# Fitting a minibinder to YbjQ

The starting design is a 66-residue minibinder that lays its fourth strand alongside a strand of the UPF0145 protein YbjQ from Salmonella enteritidis PT4.

Target sequence: MQFSTTPTLEGQSIVEYCGVVTGEAILGANIFRDFFAGIRDIVGGRSGAYEKELRKAREIAFQELGEQAKALGADAVVGIDIDYETVGKDGSMLMVSVSGTAVKTRR

Starting binder: QSEEFREGMKEIVEVAEEVIPDDNPIKRVRFRLDPDGNVLTGIIITKNGVYRLRLYKSGIIALRRL

In silico complex, binder last:
Amino acid sequence: MQFSTTPTLEGQSIVEYCGVVTGEAILGANIFRDFFAGIRDIVGGRSGAYEKELRKAREIAFQELGEQAKALGADAVVGIDIDYETVGKDGSMLMVSVSGTAVKTRR
Amino acid sequence: QSEEFREGMKEIVEVAEEVIPDDNPIKRVRFRLDPDGNVLTGIIITKNGVYRLRLYKSGIIALRRL
Repeated sequence: MQFSTTPTLEGQSIVEYCGVVTGEAILGANIFRDFFAGIRDIVGGRSGAYEKELRKAREIAFQELGEQAKALGADAVVGIDIDYETVGKDGSMLMVSVSGTAVKTRR
Repeated sequence: QSEEFREGMKEIVEVAEEVIPDDNPIKRVRFRLDPDGNVLTGIIITKNGVYRLRLYKSGIIALRRL
């Protein structure tokens, strides 16, 4: 499955628009809260750990996106957008959302 | 194992209740652990739809409205 933020793919023609696809992943409250509680005390280490967890969440969101696109018979997802928002009553969780258009391509 | 499975189910329901709007209450839940034990899947049936939550060992939860 090929992913791109651009609406087109170099060297390939879009021959079918299969639909809009999404992927969402939630980073748990403990990880998010611990990062903000320790931000003033971080000297290189804890900031890197939070970035690693955020990267894992983003990877899982893209995995969900790709599964949906594959189920539609797509070759690629174009026009990808990545959004981050706090969720939960007190904003204690972070949601990573990816969206795009699933397409079939031809060389 | 059994305790981790129960804690995972609880976590999925708690997250679902936080992210699904109050006017769309949960009616039924079903859980499945992947064969390798790495992903716990919850199917959450609500008044207005169906959601799939996948809990990874990292604590990250994938969310999809079906």

Binder Ile61 and Leu63 form backbone hydrogen bonds with target Ile26 and Glu24. Binder Tyr56, Ile60 and Ala62 rest against a target helix, whose Glu64 and Glu67 form salt bridges with binder Arg52 and Arg54. The binder's first helix meets target Val87, Lys89 and Met93.

Structures and outcomes are computed rather than measured, with each mutation's effect inferred from how a structure predictor rates the interface.

## The first helix and the paired strands

What does E4R+E14R do to the starting design?

Prediction: The variant ranks slightly higher and becomes the current lead. Neither binder glutamate has a steady target contact. Of their replacements, Arg4 also has none, and Arg14 only grazes target Ala29 and Met93. Added positive charge may suit the acidic target, but the contacts do not explain the gain.

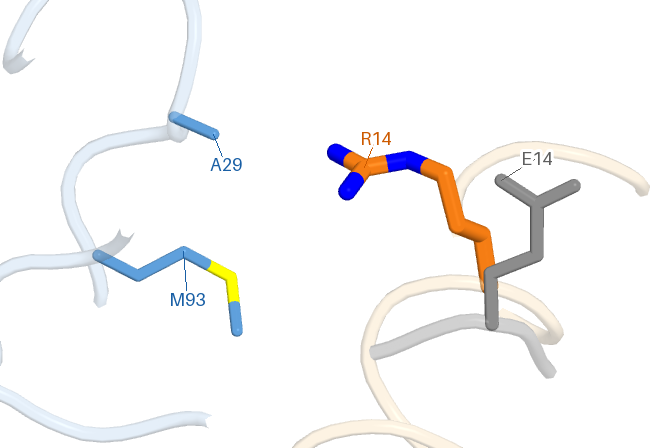
Binder mutation E14R is shown near target Ala29 and Met93, with the old side chain gray, the new one orange and target residues blue. Throughout, dashed lines are the polar contacts of just the one model drawn; some don't hold up in repeat predictions, and the text doesn't count them.

How does E11T+E18Q, in the same helix, fare?

Prediction: Predicted affinity is higher, and both mutations are kept. Binder Gln18, like Glu18, hydrogen-bonds to the backbone of target Lys89 and touches target Met93, but it no longer puts a negative charge near target Asp90. Relief of repulsion is plausible, although binder Thr11, still without a steady contact, may contribute.

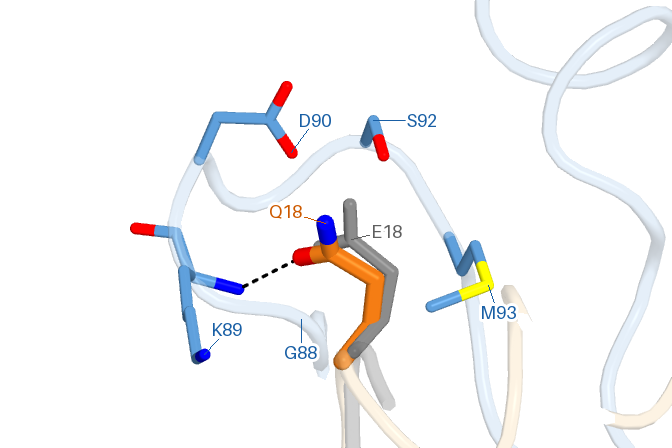
Binder mutation E18Q is shown with target Lys89, Asp90 and Met93.

What follows from R54N+L63Y, on the third and fourth strands?

Prediction: This variant is expected to be a weaker binder and is dropped. Binder Asn54 loses arginine's salt bridges to target Glu64 and Glu67. Binder Tyr63 keeps the backbone pairing and adds packing against target Glu24 and Met95, while polar contacts to target Lys89 disappear elsewhere. The lost interactions probably outweigh the added packing.

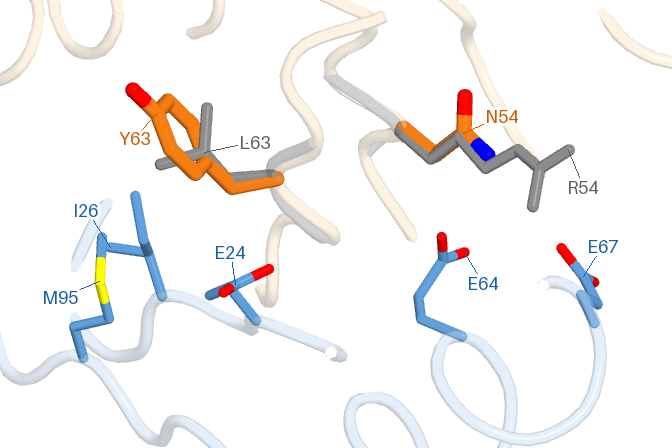
Binder mutations R54N+L63Y are shown with target Glu24, Ile26, Glu64, Glu67 and Met95.

Does E7K+G8A, early in the first helix, change the ranking?

Prediction: It ranks about the same, so the current lead stands. Neither binder position makes steady contact with the target before or after, which may leave the new charge and methyl group little to act on.

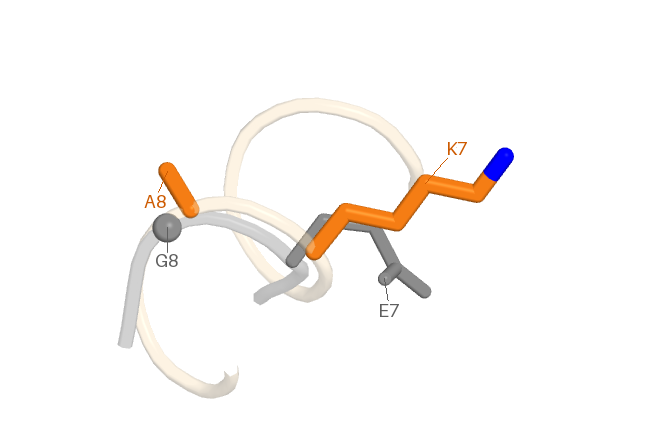
Binder mutations E7K+G8A are shown, with no target residue near enough to draw.

What happens when V19L+V39I enlarges two valines?

Prediction: Predicted affinity is essentially unchanged, and neither mutation is kept. Binder Leu19 extends valine's contact with target Val87 to Ile26 and Met93, while binder Gln18 trades its hydrogen bond from target Lys89 to Ser92. Binder position 39, on the second strand, stays out of steady contact. Extra hydrophobic contact brings no evident benefit here.

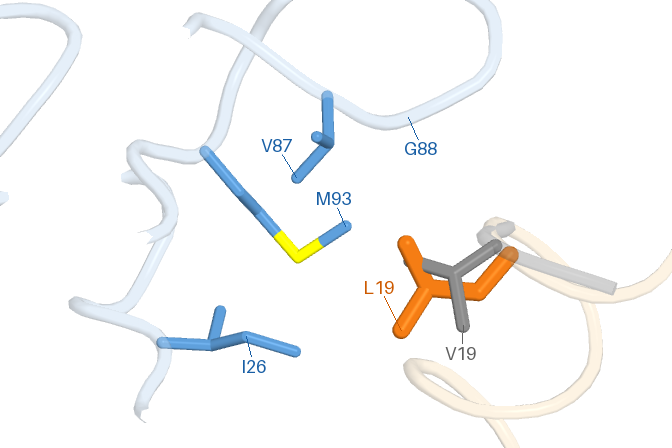
Binder mutation V19L is shown with target Ile26, Val87 and Met93.

## The fourth strand and its surroundings

How does the interface respond to Q18S+A62N?

Prediction: The variant ranks far lower and is discarded. In the current lead, binder Gln18 bonds to the backbone of target Lys89, and binder Ala62 sits against target Glu64. The variant cannot be placed reliably, so its contacts are unknown. Serine may be too short for that bond, or asparagine too large for alanine's space.

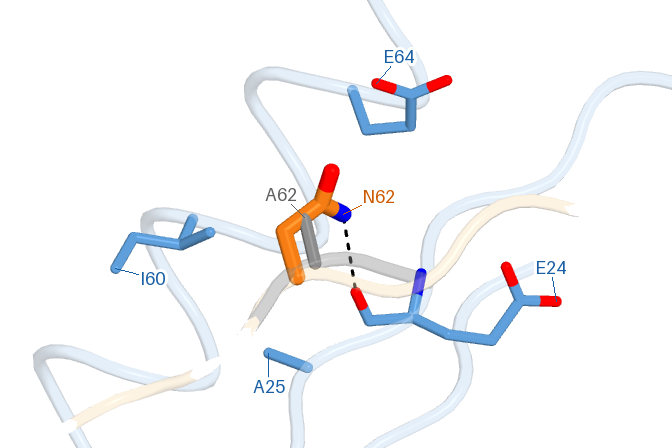
Binder mutation A62N is shown with target Glu24, Ala25, Ile60 and Glu64.

What comes of E3P+E7K+G8A+L63R?

Prediction: A stronger binder is expected, and all four mutations carry forward. Binder Arg63 keeps the backbone bond to target Glu24 and swaps leucine's packing against target Ile26 for a salt bridge to that glutamate. The pose shifts: binder Lys7 bonds to the backbone of target Asp34, and binder Arg4, Lys7, Ala8 and Thr11 gather around target Phe35. Binder Thr11 also meets target Phe32, while binder Val15 and Gln18 leave target Met93.

Because E7K+G8A alone is neutral, the gain appears to need Arg63, Pro3 or both, perhaps working with that pair. Binder Pro3 itself has no steady target contact.

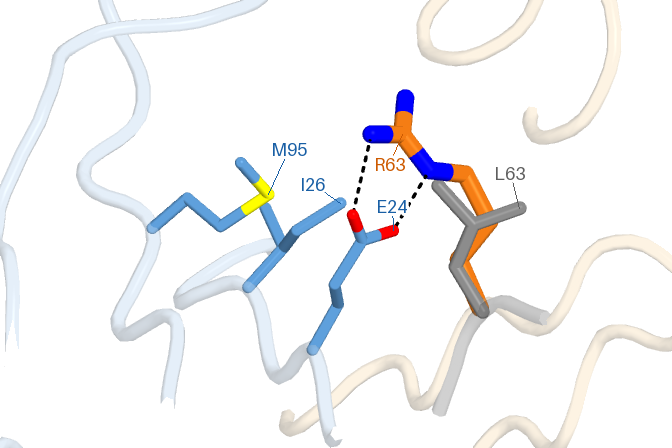
Binder mutation L63R is shown with target Glu24, Ile26 and Met95.

Where does R4L+A62Q rank?

Prediction: It ranks far below the current lead, which is retained. The mutations replace binder Arg4, against target Phe35, and binder Ala62, against target Glu64, and no dependable pose emerges. Both variants that enlarge Ala62 fare badly, suggesting a tight space, though each carries another mutation.

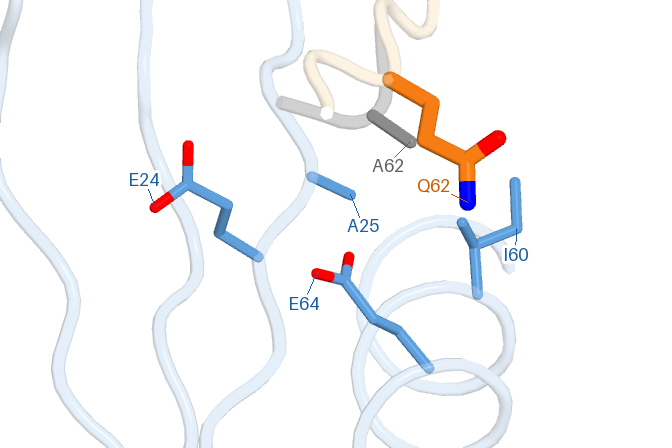
Binder mutation A62Q is shown with target Glu24, Ala25, Ile60 and Glu64.

What is the effect of T11L+V39M+R54Y+Y56M?

Prediction: Predicted affinity is much lower, and the set is dropped. Beforehand, binder Thr11 lies against target Phe32 and Phe35, binder Val39 skims target Phe36, and binder Tyr56 covers target Ile60. Tyrosine cannot reproduce binder Arg54's salt bridges to target Glu64 and Glu67, a likely cost, but without a trustworthy pose the four effects remain uncertain.

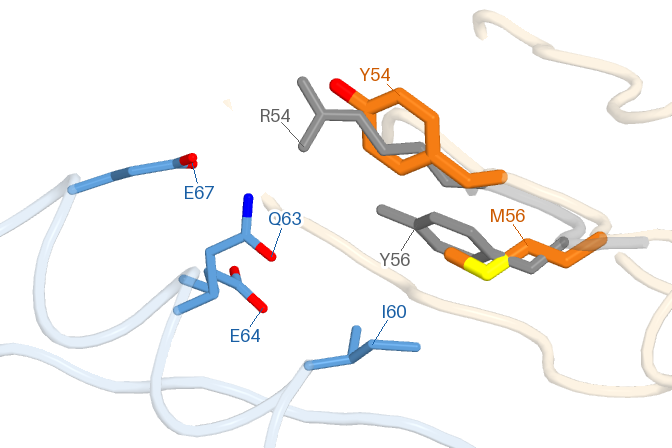
Binder mutations R54Y+Y56M are shown with target Ile60, Gln63, Glu64 and Glu67.

## The loops, helix face and strand edge

How do the loop mutations N48Y+S58N compare with the current lead?

Prediction: The variant ranks higher and takes over as the current lead. Binder Ser58 only brushes target Lys56, whereas the longer Asn58 packs against it. Binder position 48 has no steady target contact with either side chain. The closer fit at 58 is the visible explanation, but it is not tested alone.

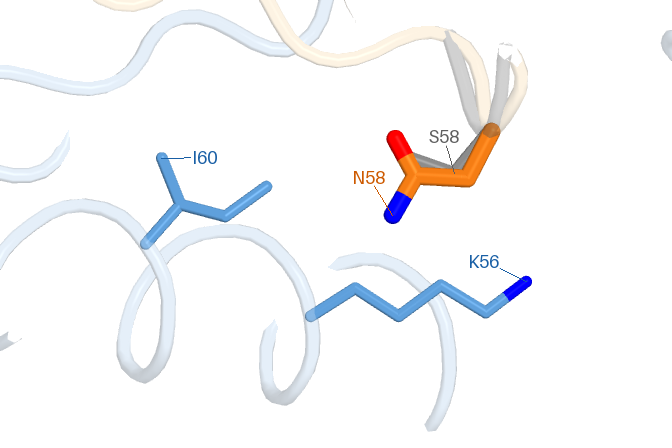
Binder mutation S58N is shown with target Lys56 and Ile60.

What does I12V+V19L do in this background?

Prediction: It is expected to be a much weaker binder and is not kept. Binder Val19 touches target Ile26, and Leu19 adds target Val87 and Met93; binder position 12 has no steady contact either way. The pose shifts, regaining contacts around target Lys89 but breaking those of binder Arg4 and Lys7 with target Phe35 and Asp34. Leucine, tolerated earlier, may conflict with the helix's newer placement.

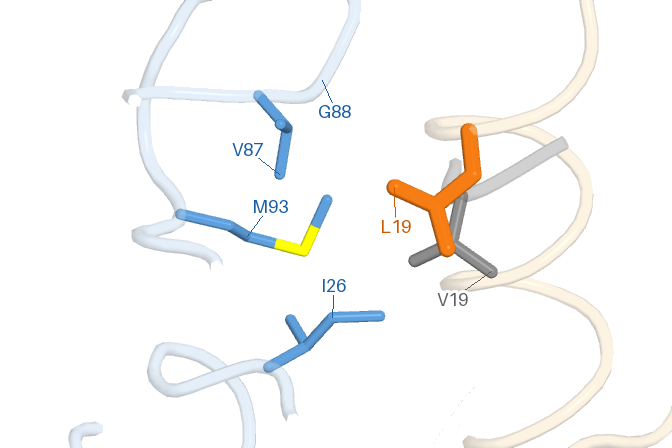
Binder mutation V19L is shown beside target Ile26, Val87, Gly88 and Met93.

How does R4V+K7V+R63K+R64G fare?

Prediction: Predicted affinity is far lower, so the current lead stays. Binder Lys63 preserves arginine's interactions with target Glu24, but binder Gly64 loses the contact with target Gln68. In a shifted pose, binder Val4, Ala8 and Thr11 no longer rest on target Phe35, and binder Val7 meets target Phe32 instead of Asp34 and Phe35. Uncovering Phe35 plausibly accounts for much of the loss.

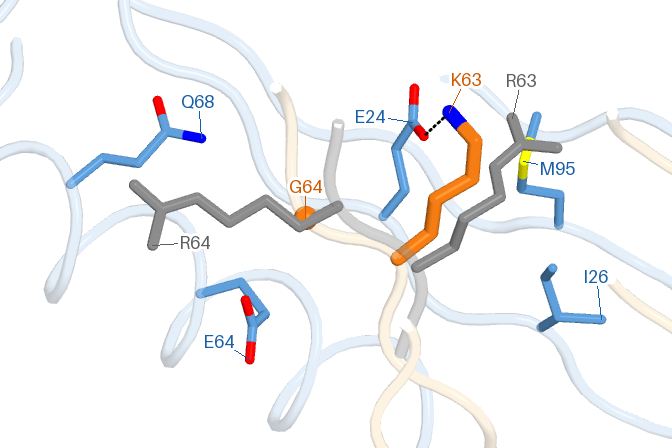
Binder mutations R63K+R64G are shown with target Glu24, Glu64 and Gln68.

What results from K57I+G59Y+I61M+R63V, in and beside the fourth strand?

Prediction: The variant ranks much lower and is set aside. In the current lead, binder Lys57 touches target Phe36, binder Gly59 pairs with the backbone of target Gly28 and Ala29, and binder Ile61 nestles against target Ile26 and Phe32. No reliable pose shows the replacements. Tyrosine may crowd the strand pairing, and valine cannot form binder Arg63's salt bridge.

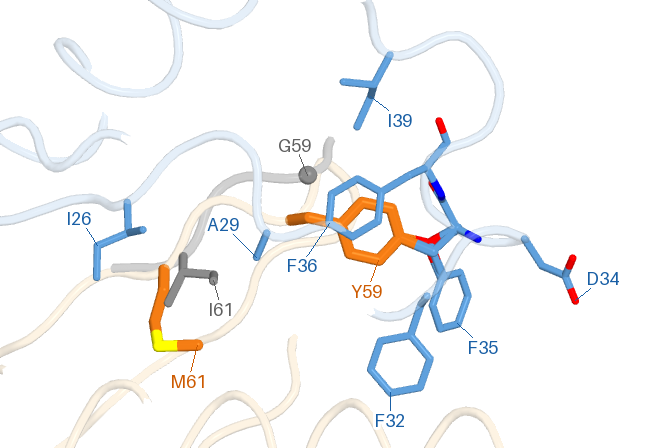
Binder mutations G59Y+I61M are shown with target Ile26, Ala29, Phe32 and Phe36.

What is the outcome of V19L+N24D?

Prediction: A far weaker binder is expected, and neither mutation is kept. Binder loop position 24 has no steady target contact before or after. Binder Leu19 again reaches beyond target Ile26 to Val87 and Met93, and the pose again shifts at the expense of contacts with target Asp34 and Phe35. The same pattern with a different partner mutation points to Leu19, without isolating it.

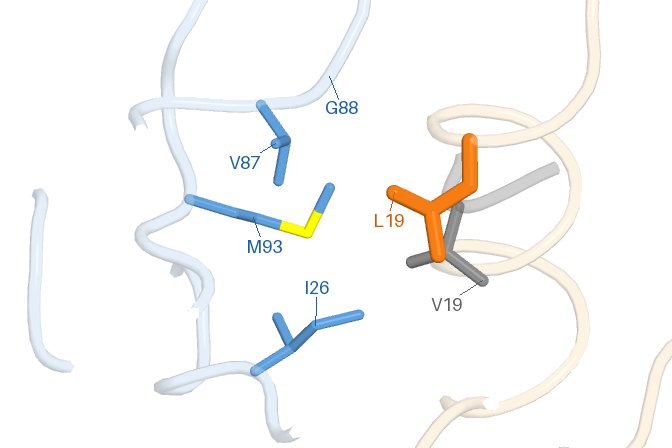
Binder mutation V19L is shown among target Ile26, Val87, Gly88 and Met93.

## What YbjQ wants from a binder

The best design is the lead established by N48Y+S58N. It carries E3P+E4R+E7K+G8A+E11T+E14R+E18Q+N48Y+S58N+L63R, ranks far above the start and has a confidently predicted interface.

Final binder: QSPRFRKAMKTIVRVAEQVIPDDNPIKRVRFRLDPDGNVLTGIIITKYGVYRLRLYKNGIIARRRL

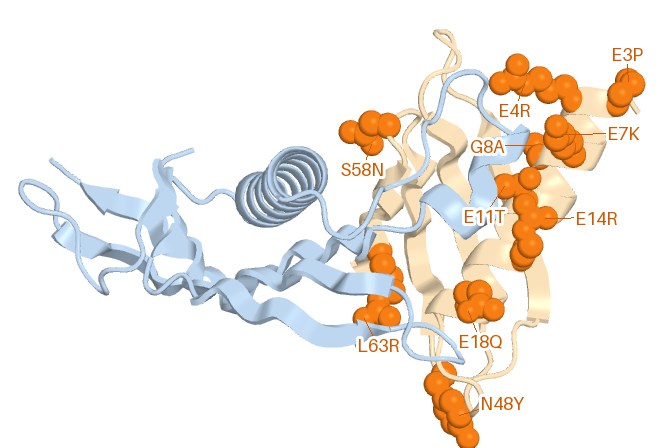
The final complex is shown with the target pale blue, the binder pale orange and side chains that differ from the start as orange spheres.

The predictions favor a binder strand paired with the target through Gly59, Ile61 and Arg63, with hydrophobic side chains at 60 and 61 and a small one at 62. They favor positive charge at binder 52 and 54, facing target Glu64 and Glu67, and at 63, facing target Glu24. Binder Asn58 adds contact with target Lys56.

In the preferred pose, binder Arg4, Lys7, Ala8 and Thr11 surround target Phe35, binder Arg14 pairs with target Asp34, and binder Val15 covers target Ile31 and Phe32. Neutral binder Gln18 bonds to the backbone of target Lys89.

Although the mutations come in groups, the predictions argue against enlarging binder Gly59 or Ala62, removing Arg54's charge, shortening Arg4 and Lys7, or placing leucine at 19 once the helix engages target Phe35.